# Fitting a nanobody to a glutaredoxin surface

The nanobody covered a patch of glutaredoxin where a tryptophan-bearing loop, a short strand and neighbouring helices met, with acidic side chains scattered among hydrophobic ones. The target protein came from an Acidobacteriota bacterium.

Target sequence: MSSELKQQVEDLIVNNPVHVFMKGTPEWPQCGFSKATCDALRSIDVQFTATNVLEDLDDYRATLLDVAAWPTIPQVFIGGDFVGGCDIVLEMLRNGELEEKIGALTEE

Starting nanobody: EVQLVESGGGLVQAGGSLRLSCVASGIISKYSVLAWYRQPPGNERDWVATINYIESHYADSVKGRFTVSRDNAKNTLYLQMNSLEPEDTATYYCWDRKRKIWGQGTLVTVSS

Predicted complex (target, then binder):
Amino acid sequence: MSSELKQQVEDLIVNNPVHVFMKGTPEWPQCGFSKATCDALRSIDVQFTATNVLEDLDDYRATLLDVAAWPTIPQVFIGGDFVGGCDIVLEMLRNGELEEKIGALTEE
Amino acid sequence: EVQLVESGGGLVQAGGSLRLSCVASGIISKYSVLAWYRQPPGNERDWVATINYIESHYADSVKGRFTVSRDNAKNTLYLQMNSLEPEDTATYYCWDRKRKIWGQGTLVTVSS
Repeated sequence: MSSELKQQVEDLIVNNPVHVFMKGTPEWPQCGFSKATCDALRSIDVQFTATNVLEDLDDYRATLLDVAAWPTIPQVFIGGDFVGGCDIVLEMLRNGELEEKIGALTEE
Repeated sequence: EVQLVESGGGLVQAGGSLRLSCVASGIISKYSVLAWYRQPPGNERDWVATINYIESHYADSVKGRFTVSRDNAKNTLYLQMNSLEPEDTATYYCWDRKRKIWGQGTLVTVSS
């Protein structure tokens, strides 16, 4: 049922400080956008968790559209906030805002 | 507290155009994900378009006819709707993903 998947997705977002919904795994990305997103996070030594949406692609796409209003993969969540896909993550890396948002997770 | 207020709806003939606005009462980050949804009469709310700083995305039913844009200096989200069809008749809502807030909606009626 789609409501069960929505709850699972929301739990992943809330319970993991940095979570990436991607095609493939961080060790074996299945698309260039997913790979570039992982590379960006690794370049600043960020620990992150990932969900391989290819295991149930149509249901993940529908669910993530409902959760984040974003139709494409990858999707990056930091501190429970939807950040965006690959392009915005790379822009935030270039301008230093990705490091700032990650750093804010460990401050009081 | 941030509020979203839509405007620009009205009655328009098929083939016409309208531009909707959504004004936020507070600062919206350029990285915020903002969206338009619509609710046709007697139906559920449907996703229309989403924009962040770099990307915009559209439902297939509006692709090529609608354009979402934003003016961050004015805290305003826009939806330019061209080549309107009677099936576009709906109440249009803007949505801020981060705050999970909706506007009150603006009605668009497209007559044949």

Every structure and every effect on binding described here was predicted by a computer model, and none was measured. Residues are numbered sequentially along each chain, without an antibody numbering scheme.

At the start, the nanobody's CDR1 reached target W70, F82 and the helical stretch from I88 to E97. CDR2 lay over the target loop A69–P71 and extended to D87, I88 and E91, while CDR3 met target V67–A69, D81 and F82. Each mutant was made from the current lead, the best design up to that point, and compared with it.

## Around the target's W70

The first swap, N52→D, changed a CDR2 asparagine that rested against target W70. It was predicted to impair binding. The mutant could not be placed reliably on the target, so its contacts were unknown. Aspartate is about the size of asparagine but negatively charged, which may have been unwelcome near an acidic surface.

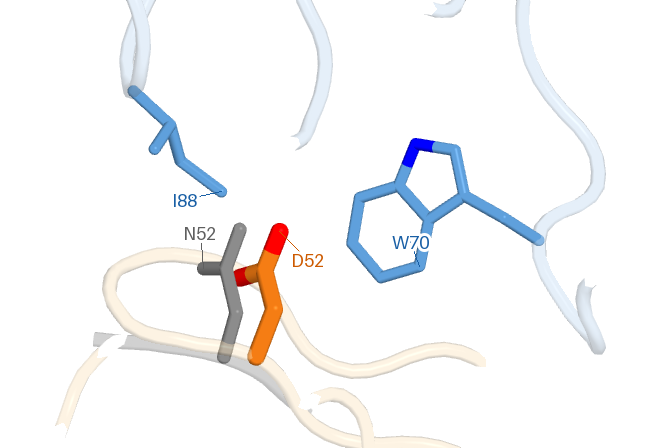
N52→D with target W70 and I88, showing the old side chain in gray, the new one in orange and target residues in blue. In every panel, a dashed line is a polar contact in that particular model; only those that persist from model to model count as bonds in the text.

Nanobody E55 also touched target W70 and lay near the like charge of target D87. With E55→S, the design ranked lower than the start. No dependable binding mode emerged. Removing a repulsion should help in principle, but in this background the glutamate's contact with the tryptophan may have mattered more.

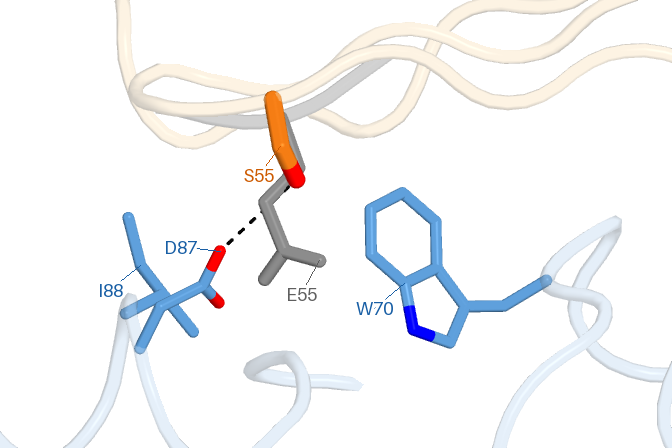
E55→S beside target W70, D87 and I88.

In CDR1, V33→I added a carbon to a valine lying against target W70 and F82. This mutant ranked lower, leaving the starting design as the current lead. Its placement was uncertain, and it is only a guess that the surrounding side chains, as they then stood, left too little room.

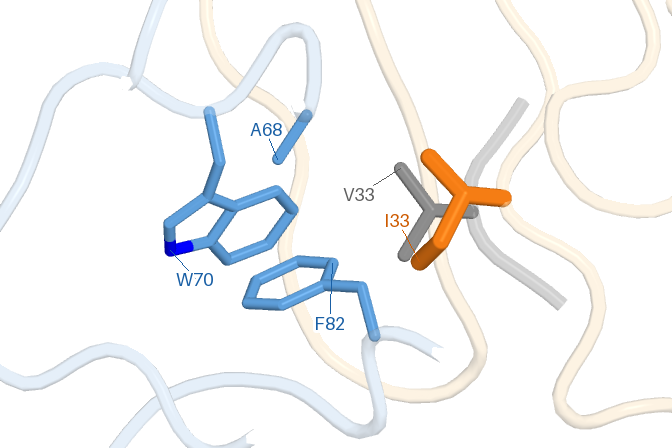
V33→I among target A68, W70 and F82.

## CDR2 between the target's loop and helix

Y53→L replaced a CDR2 tyrosine that leaned on target I88. The swap was predicted to improve binding, and the mutant became the current lead. Leucine kept the contact with target I88, and nanobody E55 now touched target D87. A smaller aliphatic side chain may have let CDR2 settle more comfortably against the helix.

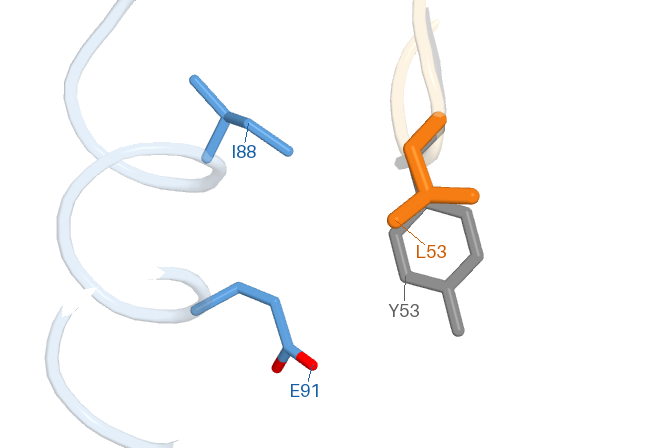
Y53→L next to target I88 and E91.

The next mutant combined T50→F and N52→K in CDR2. The threonine had hydrogen-bonded to the backbone of target A69 and touched A69 and W70, while the asparagine had also met W70. The pair ranked far lower. The model found no convincing arrangement for the complex. Phenylalanine cannot make threonine's hydrogen bond, and both replacements were larger, so lost bonding or crowding could have been responsible.

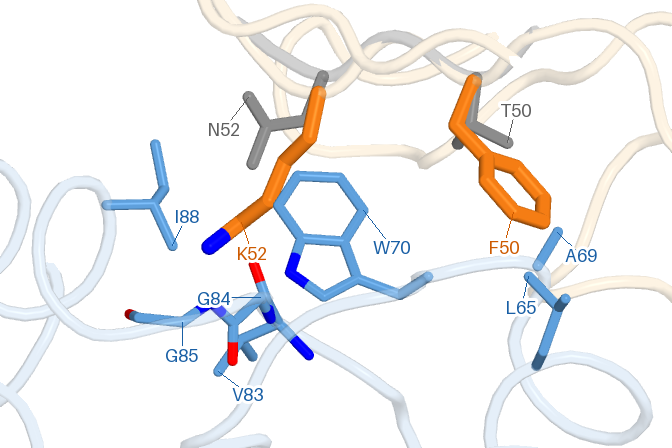
N52→K and T50→F, with the mutant laid onto the earlier design's pose, near target A69, W70, G84 and I88.

## The CDR3 and CDR1 contacts

K30→R in CDR1 came together with W95→F in CDR3. The lysine had only grazed target E97, whereas the tryptophan had covered target A68 and A69. Together the swaps were predicted to impair binding. Nanobody R30 formed a salt bridge with target E97, but F95 made no consistent contact with the target. The new charge pair perhaps failed to repay the lost packing, although neither swap was tested alone.

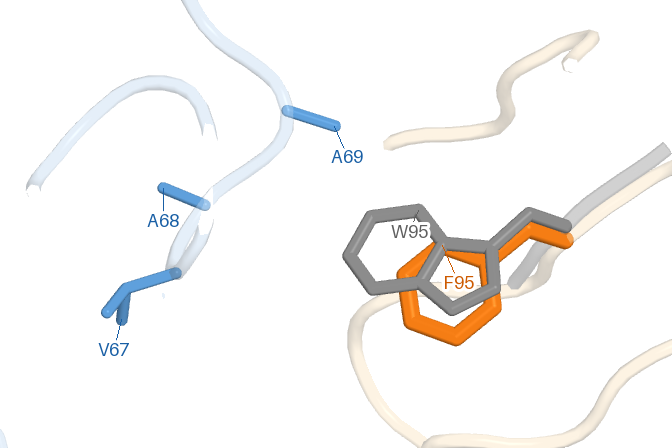
W95→F with target V67, A68 and A69.

Another mutant paired I54→L in CDR2 with R97→P in CDR3. The isoleucine had lain against target D87 and I88, and the arginine had touched target V67 and A68 while hydrogen-bonding to the V67 backbone. This design ranked higher, and both swaps were carried forward.

Nanobody L54 kept the same partners, P97 sat against target A68 and A69, and N52 gained a contact with target I88. Meanwhile, nanobody Y37, E55 and W95 lost their contacts with target A69, D87 and A68, respectively. The arginine's hydrogen bond was apparently dispensable. A compact nonpolar residue may have suited the alanine surface, but the gain could equally have come from the leucine.

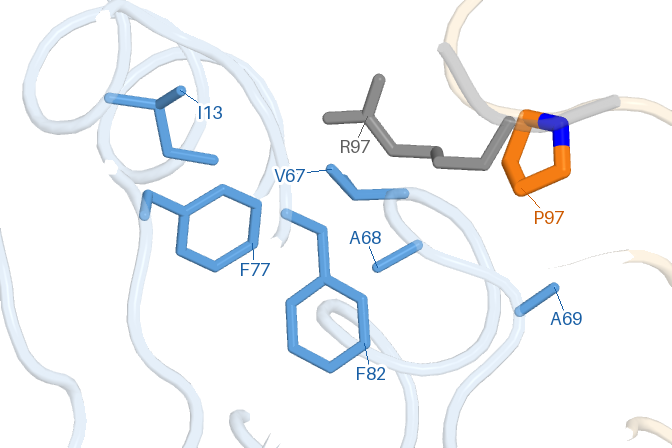
R97→P near target V67, A68, A69 and F82.

K30→Y and Y31→W changed adjacent CDR1 residues. The lysine had made only glancing contact with target E97, but the tyrosine had nestled against target I88, M92 and E97 and hydrogen-bonded to N95 and E97. The mutant ranked far below the current lead. Both new side chains touched and hydrogen-bonded to target E97, and nanobody W31 still met target I88 and M92, but the bond to target N95 was gone. That loss may have contributed, though the contacts did not clearly explain so large a drop.

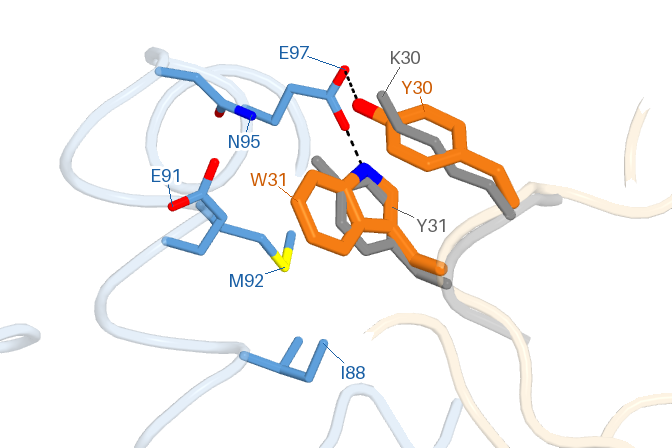
Y31→W and K30→Y facing target I88, M92, N95 and E97.

## Along the target's A68–P71 and D87–I88

E55→S and H57→V in CDR2 were joined by P97→V in CDR3. The glutamate had touched target W70 close to D87, the histidine had rested on target W70 and P71, and the proline had met target A68 and A69. Predicted binding improved, and this triple mutant became the current lead.

Nanobody S55 hydrogen-bonded to target D87, V57 kept the histidine's partners, and V97 touched target A68. Elsewhere, nanobody V33 came away from target W70, and L53 loosened from target I88. Trading a like-charge neighbour for a hydrogen bond was chemically sensible, but E55→S alone had ranked lower in the starting design. Either its effect depended on its surroundings or the valines supplied the gain.

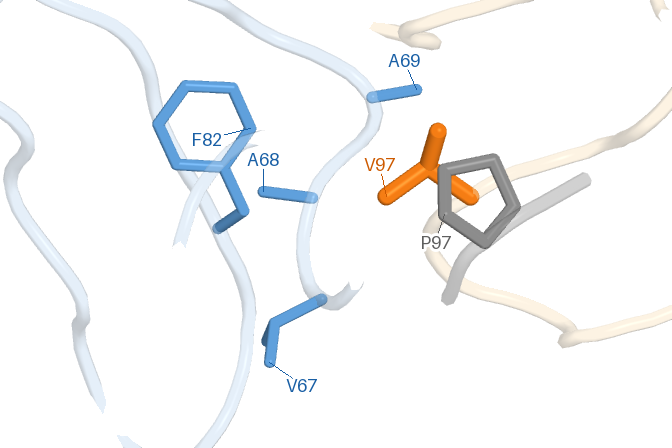
P97→V beside target V67, A68, A69 and F82.

L54→Y put an aromatic ring where the CDR2 leucine had met target D87 and I88. It was predicted to impair binding severely. The tyrosine touched target I88, E91 and M92 and hydrogen-bonded to N95 and E97, while nanobody Y31 lost its bond to target E97 and S55 lost its bond to target D87. The longer side chain seems to have competed for the site held by nanobody Y31, making new contacts at the expense of established ones.

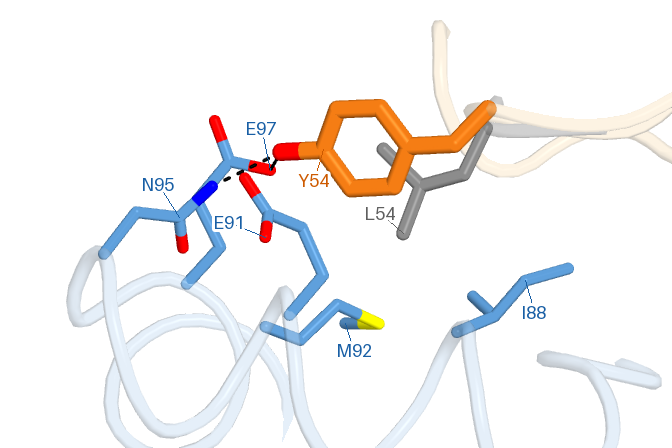
L54→Y, with the old binder laid onto the new pose, among target I88, E91, M92, N95 and E97.

N52→F, L53→I and L54→K rewrote a run of CDR2. The asparagine had contacted target W70 and I88, the first leucine had skimmed I88 and E91, and the second had rested on D87 and I88. The result ranked far lower. It had no trustworthy docking to inspect, but a bulky ring at position 52 and a charge beside hydrophobic target I88 were both plausible liabilities.

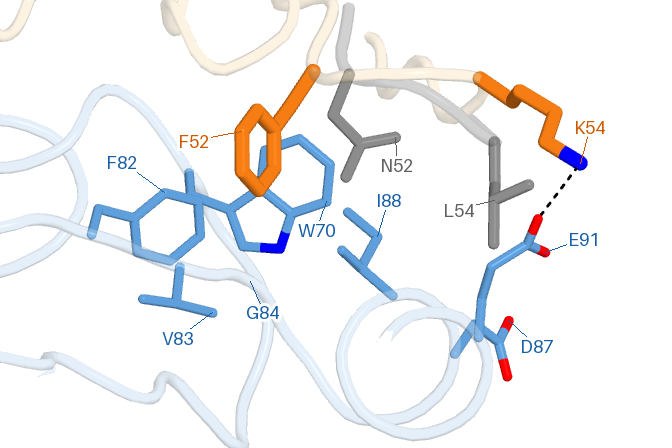
N52→F and L54→K near target W70, F82, D87, I88 and E91.

## CDR1 and CDR2 near the target's A69, F82 and I88

Nanobody A35, in CDR1, was only just in contact with target A69. The swap A35→Y sent the design far down the ranking. The complex could not be modelled with confidence. A light contact need not imply spare room, and tyrosine was probably too large for this spot.

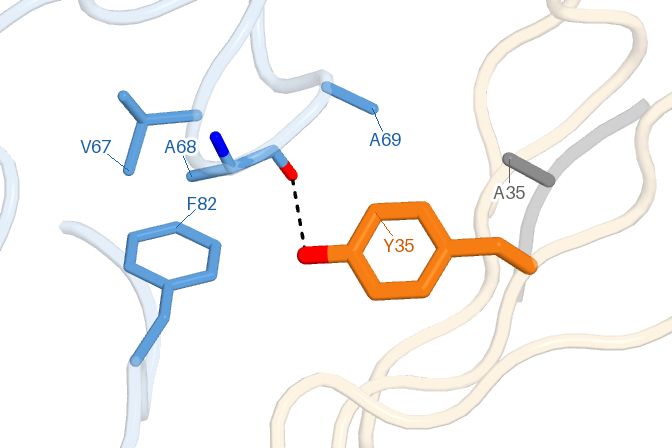
A35→Y with target V67, A68, A69 and F82.

The next mutant carried V33→S, L54→I and S55→F. The valine had touched target F82, the leucine had met target D87 and I88, and the serine had hydrogen-bonded to D87. The combination was predicted to impair binding greatly.

Nanobody S33 hardly reached target F82, I54 had no stable partner, and F55 leaned on target I88 without the serine's hydrogen bond. Nanobody Y31 lost its bond to target N95 and its packing against target E97, while nanobody K100 formed a salt bridge with target E10. Such widespread changes suggested that the whole nanobody had shifted.

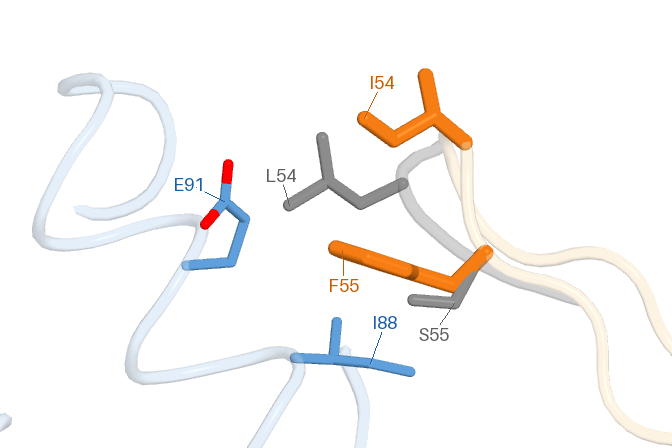
L54→I and S55→F, with the old binder laid onto the new pose, beside target I88 and E91.

On its own, L54→I restored the starting residue where leucine lay against target D87 and I88. This mutant ranked far lower than the current lead. Isoleucine kept both contacts and added target E91, so the contacts did not explain the result. Isoleucine branches closer to the backbone than leucine, which may have suited this loop's shape less well.

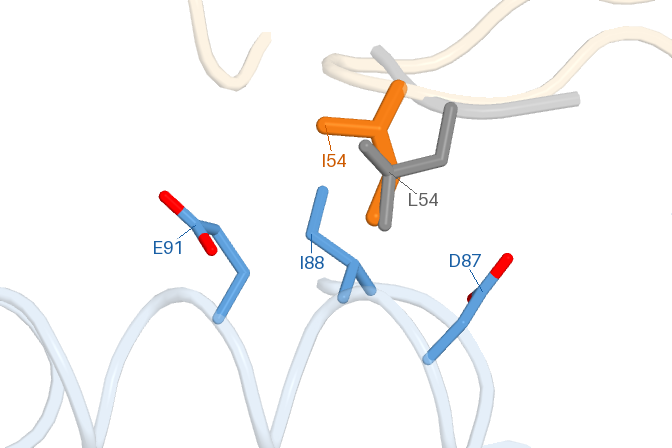
L54→I against target D87, I88 and E91.

V33→I was then made in the current lead, where the valine touched target F82 but no longer W70. The mutant ranked higher and took over as the current lead. Isoleucine contacted the same phenylalanine, perhaps filling the space beside it more fully. Since this swap had ranked lower at the start, the intervening changes in CDR2 and CDR3 may have made room for it.

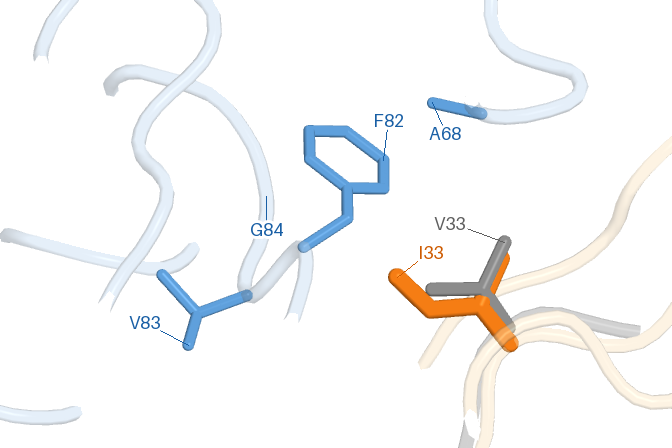
V33→I near target A68, F82, V83 and G84.

## Across the target's loop and helical face

N52→W, L53→D and V57→F were combined in CDR2. The asparagine had sat against target W70 and I88, the leucine had brushed I88 and E91, and the valine had covered W70 and P71. Predicted binding was strongly impaired. No reliable complex was obtained. The large rings may have crowded target W70, and the aspartate may have been repelled by target E91.

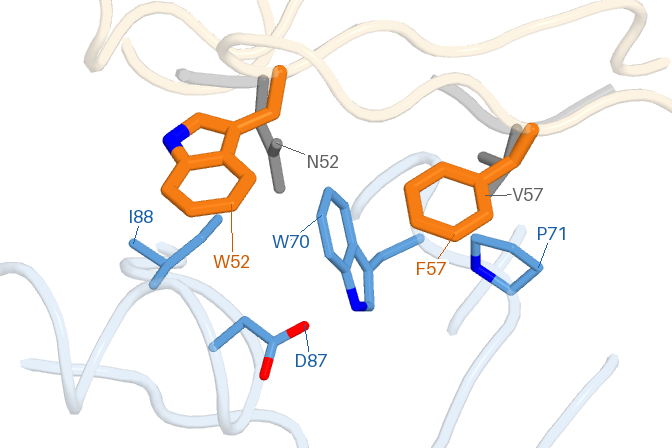
N52→W and V57→F around target W70, P71, D87 and I88.

In CDR1, Y31→L accompanied I33→V and A35→M. The tyrosine had touched target M92 and E97 and hydrogen-bonded to N95 and E97, the isoleucine had met F82, and the alanine had grazed A69. This mutant ranked far lower, and the current lead stood. Its position on the target was unresolved. Leucine lacks tyrosine's hydroxyl, valine undid an earlier gain, and methionine added bulk at position 35, so each could have contributed.

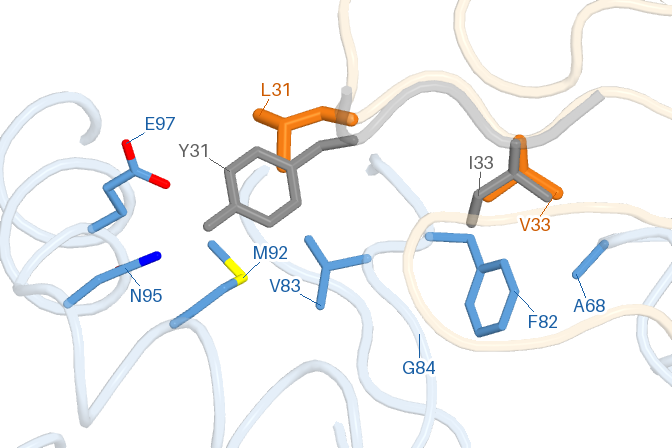
Y31→L and I33→V, with the mutant laid onto the earlier design's pose, near target F82, M92, N95 and E97.

## The whole interface

The best design overall carried V33→I, Y53→L, I54→L, E55→S, H57→V and R97→V. It ranked far higher than the starting nanobody, and its interface was predicted with confidence.

Final nanobody: EVQLVESGGGLVQAGGSLRLSCVASGIISKYSILAWYRQPPGNERDWVATINLLSSVYADSVKGRFTVSRDNAKNTLYLQMNSLEPEDTATYYCWDVKRKIWGQGTLVTVSS

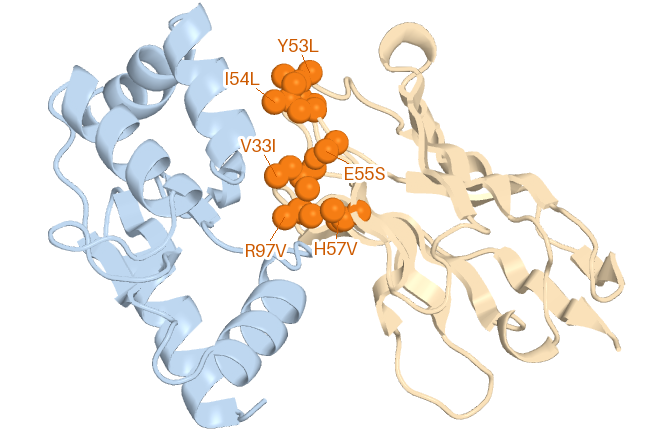
The final complex, with the target in pale blue, the nanobody in pale orange and side chains that differ from the start as orange spheres.

On the target's helical face, the predictions favored tyrosine at nanobody position 31, touching target M92 and hydrogen-bonding to N95 and E97. They favored leucine over isoleucine or tyrosine at position 54, against target D87 and I88, and leucine over tyrosine at 53. Over the target's A69–P71 loop, the best design used modest side chains: nanobody T50 with its bond to the target backbone, neutral N52 and nonpolar V57, supported by framework Y37 and W47.

Target F82 was best matched by isoleucine at nanobody position 33, though only after other loops had changed. Nanobody V97 covered target A68, and nanobody K30 and K98 formed salt bridges with target E97 and D81. Nanobody S55, V57 and V97 were favored as a set, with their separate contributions unknown.

The predictions disfavored bulk at nanobody position 35 and a negative charge at 52. They also went against every combination that enlarged position 50 or 52 or replaced nanobody Y31 or W95. On the whole, they favored close-fitting aliphatic side chains and preserved hydrogen bonds from Y31 and T50 over added aromatic rings.